Client: Which surface of the target does this minibinder cover?

Consultant: A largely helical stretch of Skp, the periplasmic chaperone for outer membrane proteins, from Taibaiella. Every structure and binding outcome here is computed rather than measured.

Client: The target sequence is: MKSSSSIFNYLFVSGLAASMLFASCKDNKASTTAPAATPAANAPATAPSGKIAYVNLDTLGDRYEYFKTKKADFEKRQAGMEAEVERLAQNLQSEYAAFQKKAQAGTLTQAEGEAAQKKLAGMQQNVESRRQSLGGQLMKEQEEFNKELQDRLDNYLVKYNANKGYDFILSYVKGGNILLANKALDITEDVIKGMNEEEKSNPTPSIAPTTKK

The 93-residue starting binder is: MSFQEMRQKFMMKNILQDLLAKLEKELFLLQIKLAFFKMLARRPKKNPKGPKKKKDKDKGKDIRRLIEKLEPQIDRLDKRHKSILDIYKRFSR

The predicted pose of the binder on its target:
Amino acid sequence: MKSSSSIFNYLFVSGLAASMLFASCKDNKASTTAPAATPAANAPATAPSGKIAYVNLDTLGDRYEYFKTKKADFEKRQAGMEAEVERLAQNLQSEYAAFQKKAQAGTLTQAEGEAAQKKLAGMQQNVESRRQSLGGQLMKEQEEFNKELQDRLDNYLVKYNANKGYDFILSYVKGGNILLANKALDITEDVIKGMNEEEKSNPTPSIAPTTKK
Amino acid sequence: MSFQEMRQKFMMKNILQDLLAKLEKELFLLQIKLAFFKMLARRPKKNPKGPKKKKDKDKGKDIRRLIEKLEPQIDRLDKRHKSILDIYKRFSR
């Protein structure tokens, strides 16, 4: 042998992972007029307190029930979609192997070879079309999930900070911009508790609506 | 990991997966074509291109020529696929 990699390896990689297409053309009219307000001009001065806090977003992701529920739902849907694409790819691989065996044995007429070639091309197109459709659904859902999660955090931090007076509440993630932080500035537990209390009051539905044809 | 970093990571992985899928599709179609031409080449005569005395035009004995063009094309795409796959594996943690 030439290369030990066969066409089957190509199909396997593609069938497993290629369903994650970004739907970048989704109507995410992210241009909101930021209501970031201008603080009132001659209102009582709000002197900066100098107070800084941080939230560990990795810990929040592990313990925030809304995020855990949505992540589990997303992972379950992704696994189901990957299994469907894998089944189609295995069917294609079986048909290709049968074609190659007959072609090597010389047991195909020219007409049969042309028909098999056309059938295999059609099956490949079907696998690709299905992968793109399922990947698009996943990407749309992931974008909506990410936006909702960010909105929930932002809205809660505004409420949390109303009587705390922090000038900044920073995001801490491993490998981010914060290389060292005093643990006394860590408000992660308070934020998790408060966001989970809000989730108890307005539980997240565990299943997203299915798109109908 | 921040929400934005999570999105960027998925976007980068999707770009690489899309490139891999395009290469895999092209490789699959070329391999099918190669197998079919090899089958046809076993049926005709075999041998050295005889002198071109006959004025018969170019005809079906071009199949071996097509095979000779396809094999390097498949090899080039296979090398490109392996290179991109290696990059993709390094992004998978």

That is our first template, meaning the best design so far. Is binding gained or reduced with p.Arg7Lys + p.Ala21Tyr + p.Lys25Leu?

Consultant: Greatly reduced, in the prediction. Binder Lys25 lies against target Gln124 and hydrogen-bonds to Gln125, which leucine's side chain cannot do. Binder Ala21 only grazes the target, where tyrosine might crowd, and Arg7 has no stable partner. The candidate cannot be placed reliably, and no single edit can be blamed.

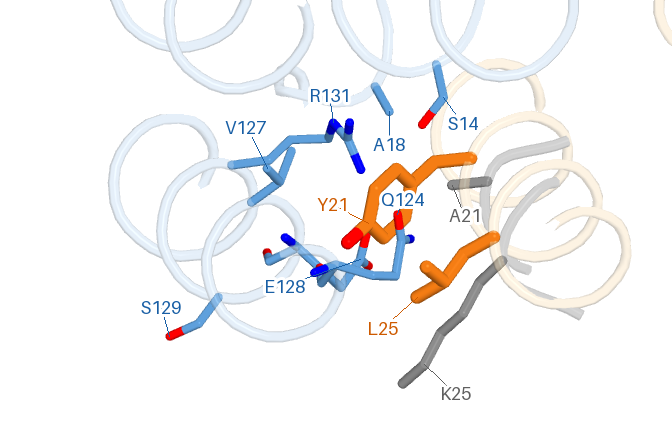
Edits p.Ala21Tyr + p.Lys25Leu are overlaid on the template's pose, with old side chains gray, new ones orange, and target residues, including Gln124, Glu128 and Arg131, blue. In every panel, a dashed line is a polar contact in that particular model; the text goes by what most predictions agree on, which may be fewer bonds.

Client: Is the p.Phe10Asp candidate a better binder than the template?

Consultant: No, it's predicted to be poorer. Binder Phe10 rests against target Met20 and Gln142. Aspartate leaves the binding mode uncertain, perhaps because a small, charged group cannot replace that aromatic surface.

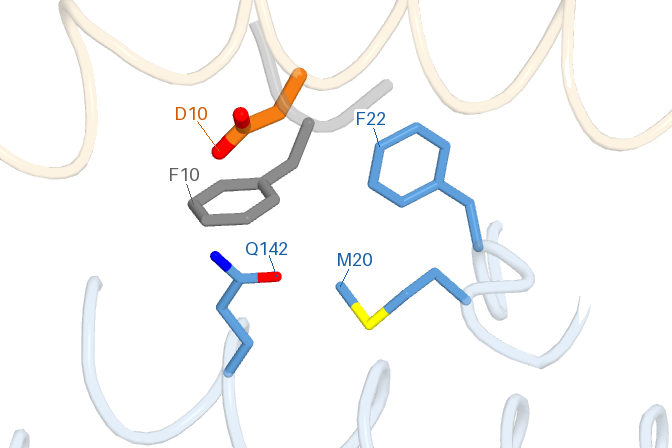
Edit p.Phe10Asp is overlaid on the template's pose near target Met20 and Gln142.

Client: Is p.Met39Trp likely to make the binder stickier?

Consultant: No, it's expected to be less sticky. Flexible binder Met39 nestles against target Ala103 and Leu108. Tryptophan yields no dependable arrangement and may be too bulky there.

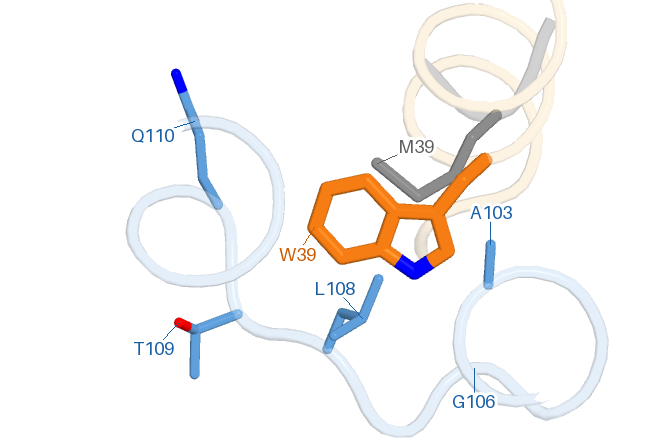
Edit p.Met39Trp appears beside target Ala103 and Leu108.

Client: Could p.Met1Lys + p.Glu5Arg + p.Arg42Ala cost the binder some grip?

Consultant: Yes, the modelled grip loosens. Binder Arg42's packing and backbone hydrogen bond with target Gln104 disappear. Binder Met1 and Glu5 offer little contact, and no replacement finds a lasting partner. The binder also shifts, losing packing against target Met20 and Leu120, so the cause may be shared.

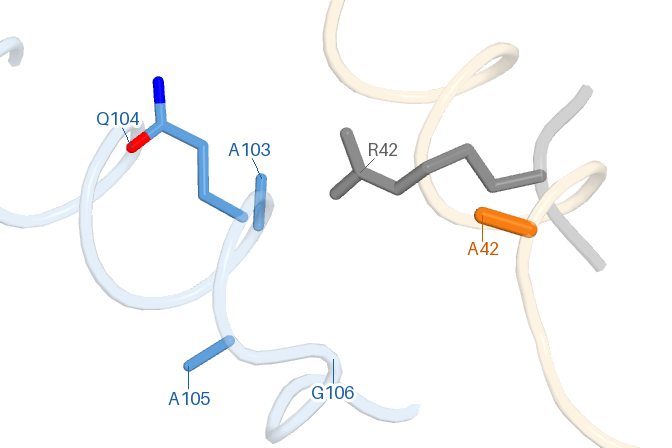
Edit p.Arg42Ala appears beside target Gln104.

Client: Is binding gained or reduced with p.Ile32Tyr?

Consultant: Predicted binding is greatly reduced. Binder Ile32, on the first helix, sits among target Tyr96, Phe99, Gln117 and Leu120. Tyrosine gives no trustworthy placement, suggesting this mostly hydrophobic pocket cannot take a long ring with a polar tip.

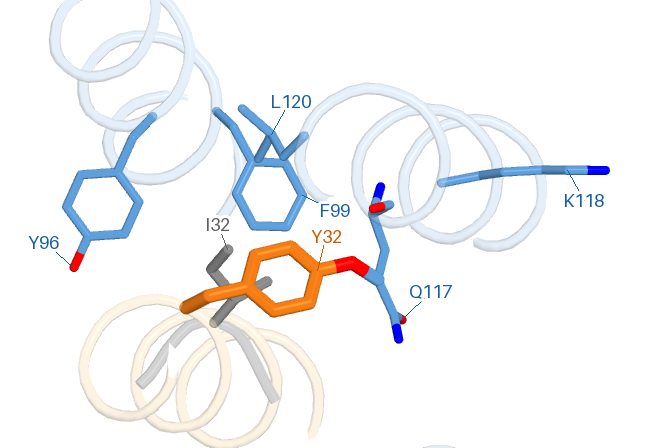
Edit p.Ile32Tyr is shown with target Tyr96, Phe99 and Leu120.

Client: Does p.Phe3Leu + p.Leu29Ile + p.Lys82Arg make a better binder?

Consultant: No, a poorer one, as computed. Binder position 3 trades target Leu149 for Leu21, binder position 29 loses target Ala121, and position 82, on the binder's second helix, stays unengaged. The binder moves, also giving up packing with target Met20 and Ile7. The edits' effects cannot be separated.

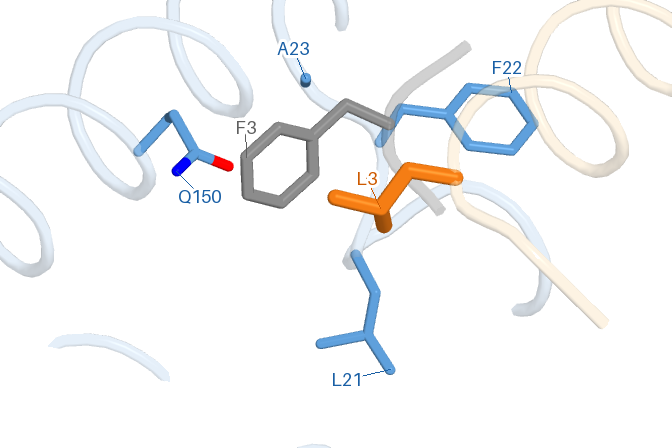
Edit p.Phe3Leu appears near target Leu21, with the template overlaid on the new pose.

Client: Is p.Arg7His + p.Phe28Leu + p.Phe36His likely to make it stickier?

Consultant: No, less sticky is the prediction. Binder Phe28 contacts target Ile7, Leu92, Tyr96, Leu120 and Gln124, while binder Phe36 covers target Gln110, Gly113 and Glu114. Binder Arg7 is free. Reduced hydrophobic coverage could explain the result, but the candidate's geometry is unresolved.

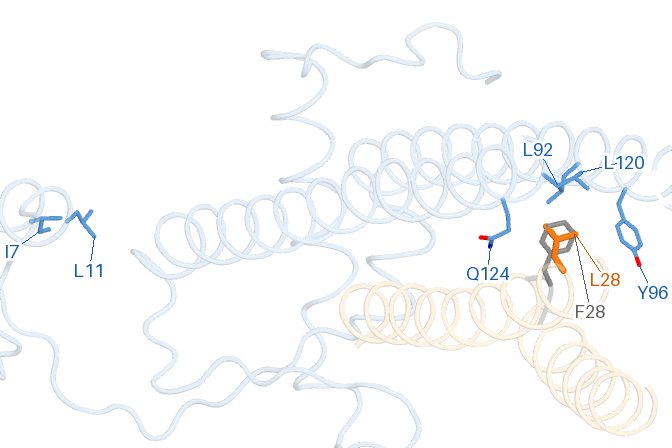
Edit p.Phe28Leu is shown with target Leu92, Tyr96 and Leu120.

Client: Could p.Phe10Tyr + p.Ala21Val + p.Leu27Arg weaken its grip?

Consultant: Yes, the predicted grip loosens. The edits respectively add a hydroxyl near target Met20, bulk near target Arg131, and charge where binder Leu27 meets target Tyr10. Without a reliable complex, any could be responsible.

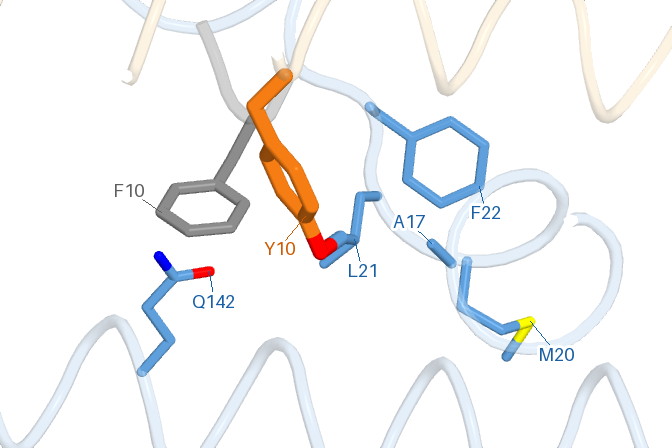
Edit p.Phe10Tyr appears beside target Met20 and Gln142.

Client: Is binding gained or reduced with p.Leu29Tyr?

Consultant: Reduced, as modelled. Binder Leu29 leans on target Ala121, and tyrosine fails to keep that contact. Isoleucine also loses it in the earlier combination, so leucine's shape may matter.

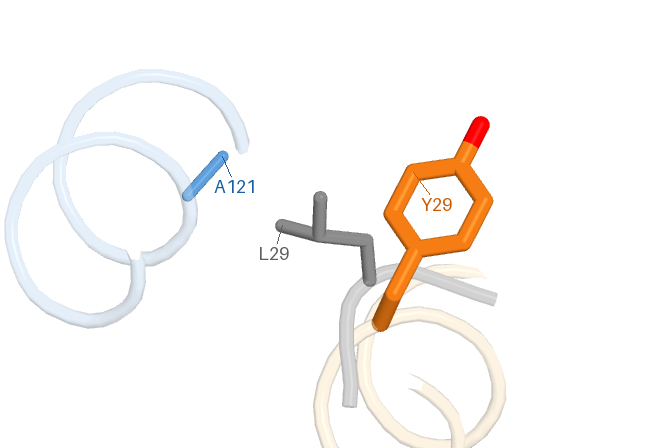
Edit p.Leu29Tyr is shown with target Ala121.

Client: Is the p.Met12Leu candidate better than the template?

Consultant: No, they're predicted to be on par. Neither side chain steadily engages the target, which probably explains the tolerance, although binder Asn14 loses target Met20. The starting design remains the template.

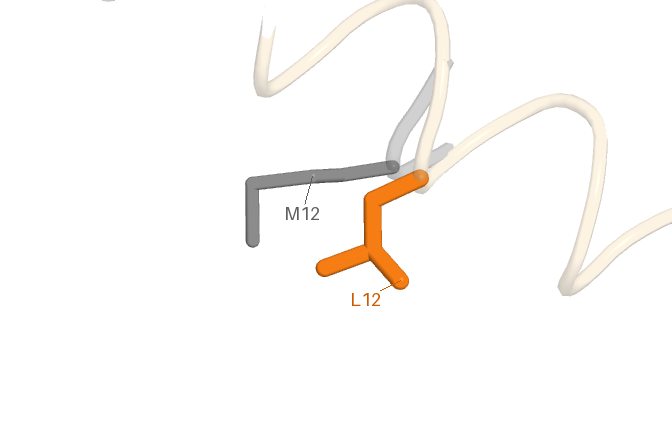
Edit p.Met12Leu is shown with the template overlaid on the new pose and no target residue close enough to draw.

Client: Is p.Asn14Met likely to make the binder stickier?

Consultant: Yes, much stickier in the prediction. Binder Asn14 touches target Met20 and Leu21, whereas methionine reaches target Leu16 and Met139. A flexible, nonpolar chain plausibly suits these greasy neighbours better than an amide. Binder Phe10 loses target Met20, but binder Met1 and Ser2 gain backbone hydrogen bonds to target Asp62 and Asp58, respectively. This candidate becomes the template.

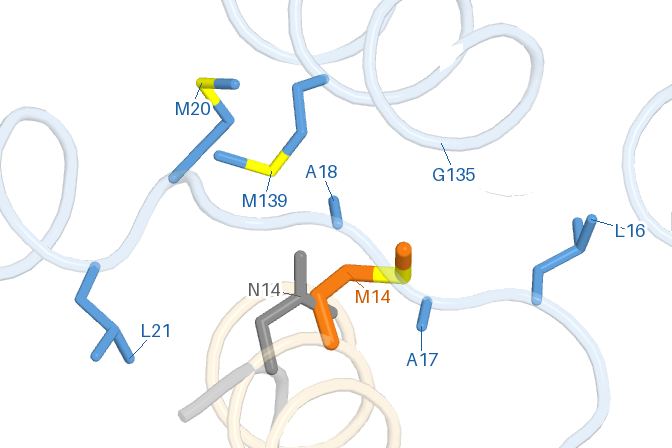
Edit p.Asn14Met appears among target Leu16, Met20, Leu21 and Met139.

Client: Could p.Met6Trp + p.Leu27Ile + p.Ala35Val cost it some grip?

Consultant: No, the computed grip tightens. Binder Trp6 keeps methionine's contacts with target Phe67, Lys71, Phe74 and Phe145, adding Gln142 and a hydrogen bond to Glu75. Binder Val35 keeps alanine's contact with target Phe99 and adds Tyr96 and Gln100. Binder Ile27 gives up target Tyr10, and the pose changes. Fuller packing against aromatic patches may help, though no edit is isolated. All three enter the template.

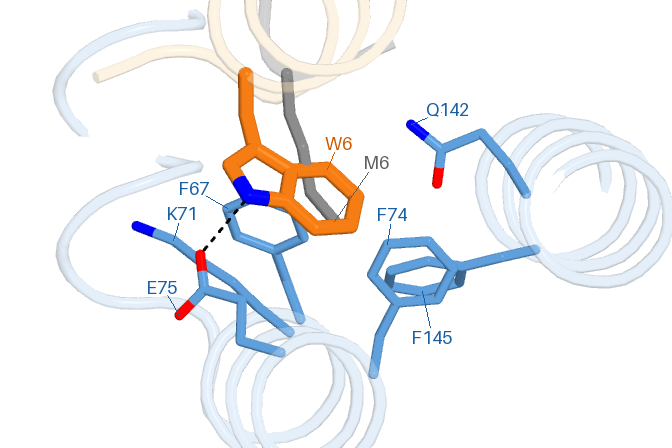
Edit p.Met6Trp is shown with target Phe67, Phe74, Glu75 and Phe145.

Client: Is binding gained or reduced with p.Glu5Leu?

Consultant: Neither; predicted binding is about the same. Leucine removes a negative charge near target Asp58 but finds no partner. The binder shifts, and its Arg42 hydrogen-bonds to target Gln104's backbone. These contacts don't explain the lack of benefit. The template stays.

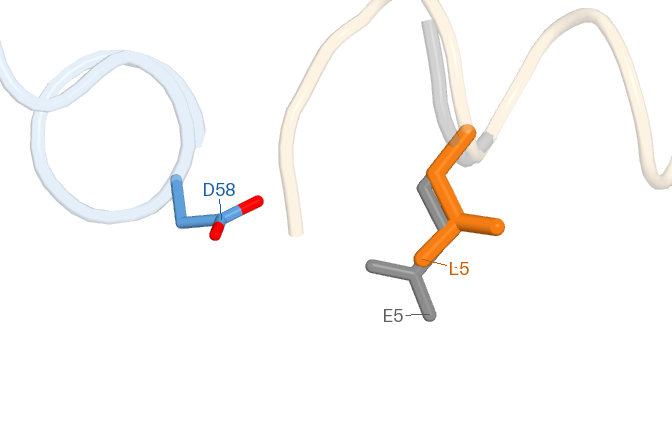
Edit p.Glu5Leu appears beside target Asp58.

Client: Does p.Met11Lys + p.Gln31Lys + p.His81Tyr make a better binder?

Consultant: No, it's modelled as on par, so the template stands. Binder Lys11 loses methionine's packing with target Met20 and Met139. Binder Lys31 keeps target Tyr96 but drops a hydrogen bond to Ser5. Binder position 81 is unengaged either way. A new contact between binder Phe36 and target Gln110 may offset the losses.

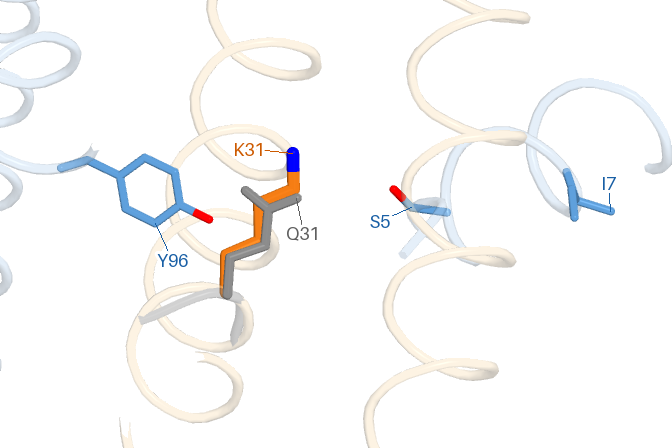
Edit p.Gln31Lys is shown with target Ser5 and Tyr96.

Client: Is p.Phe3Leu alone likely to make it stickier?

Consultant: No, expected binding is essentially unchanged. Leucine retains target Phe67, Asn146 and Leu149, apparently enough without Phe145. As the binder repositions, its Arg7 gains a salt bridge to target Glu143 and its Met14 loses target Met139. The edit is not kept.

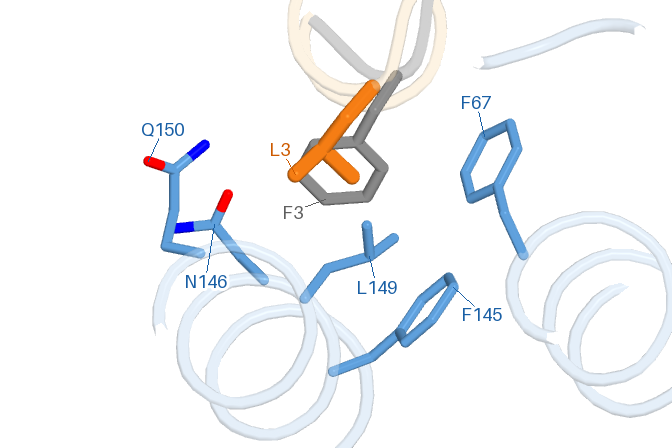
Edit p.Phe3Leu appears among target Phe67, Phe145 and Leu149.

Client: Which design is best overall?

Consultant: The one carrying p.Met6Trp + p.Asn14Met + p.Leu27Ile + p.Ala35Val, predicted to bind far better than the start: MSFQEWRQKFMMKMILQDLLAKLEKEIFLLQIKLVFFKMLARRPKKNPKGPKKKKDKDKGKDIRRLIEKLEPQIDRLDKRHKSILDIYKRFSR

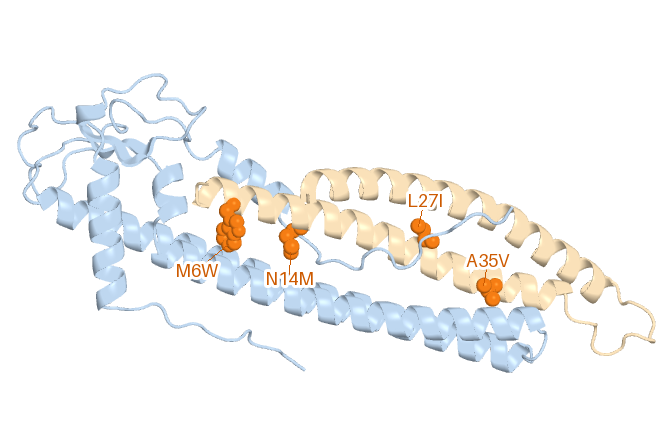
The final complex shows the target pale blue, the binder pale orange, and side chains differing from the start as orange spheres.

Client: What does this target want from a binder?

Consultant: The predictions favor a long helix joining two hydrophobic patches. At one end, binder Phe3 (or leucine), Trp6 and Phe10 cover the area around target Phe67, Phe74 and Phe145. Nonpolar binder Met14, against target Met139, is the clearest single gain. At the other end, binder Phe28, Ile32 and Val35 surround target Tyr96, flanked by binder Leu29 and Met39. Between them, binder Lys13 and Asp18 form salt bridges with target Glu82 and Arg131, though no edit tests those.

The predictions disfavor aspartate at binder position 10 and bulky aromatics at 29, 32 and 39. They favor added bulk only where the target appears to have room.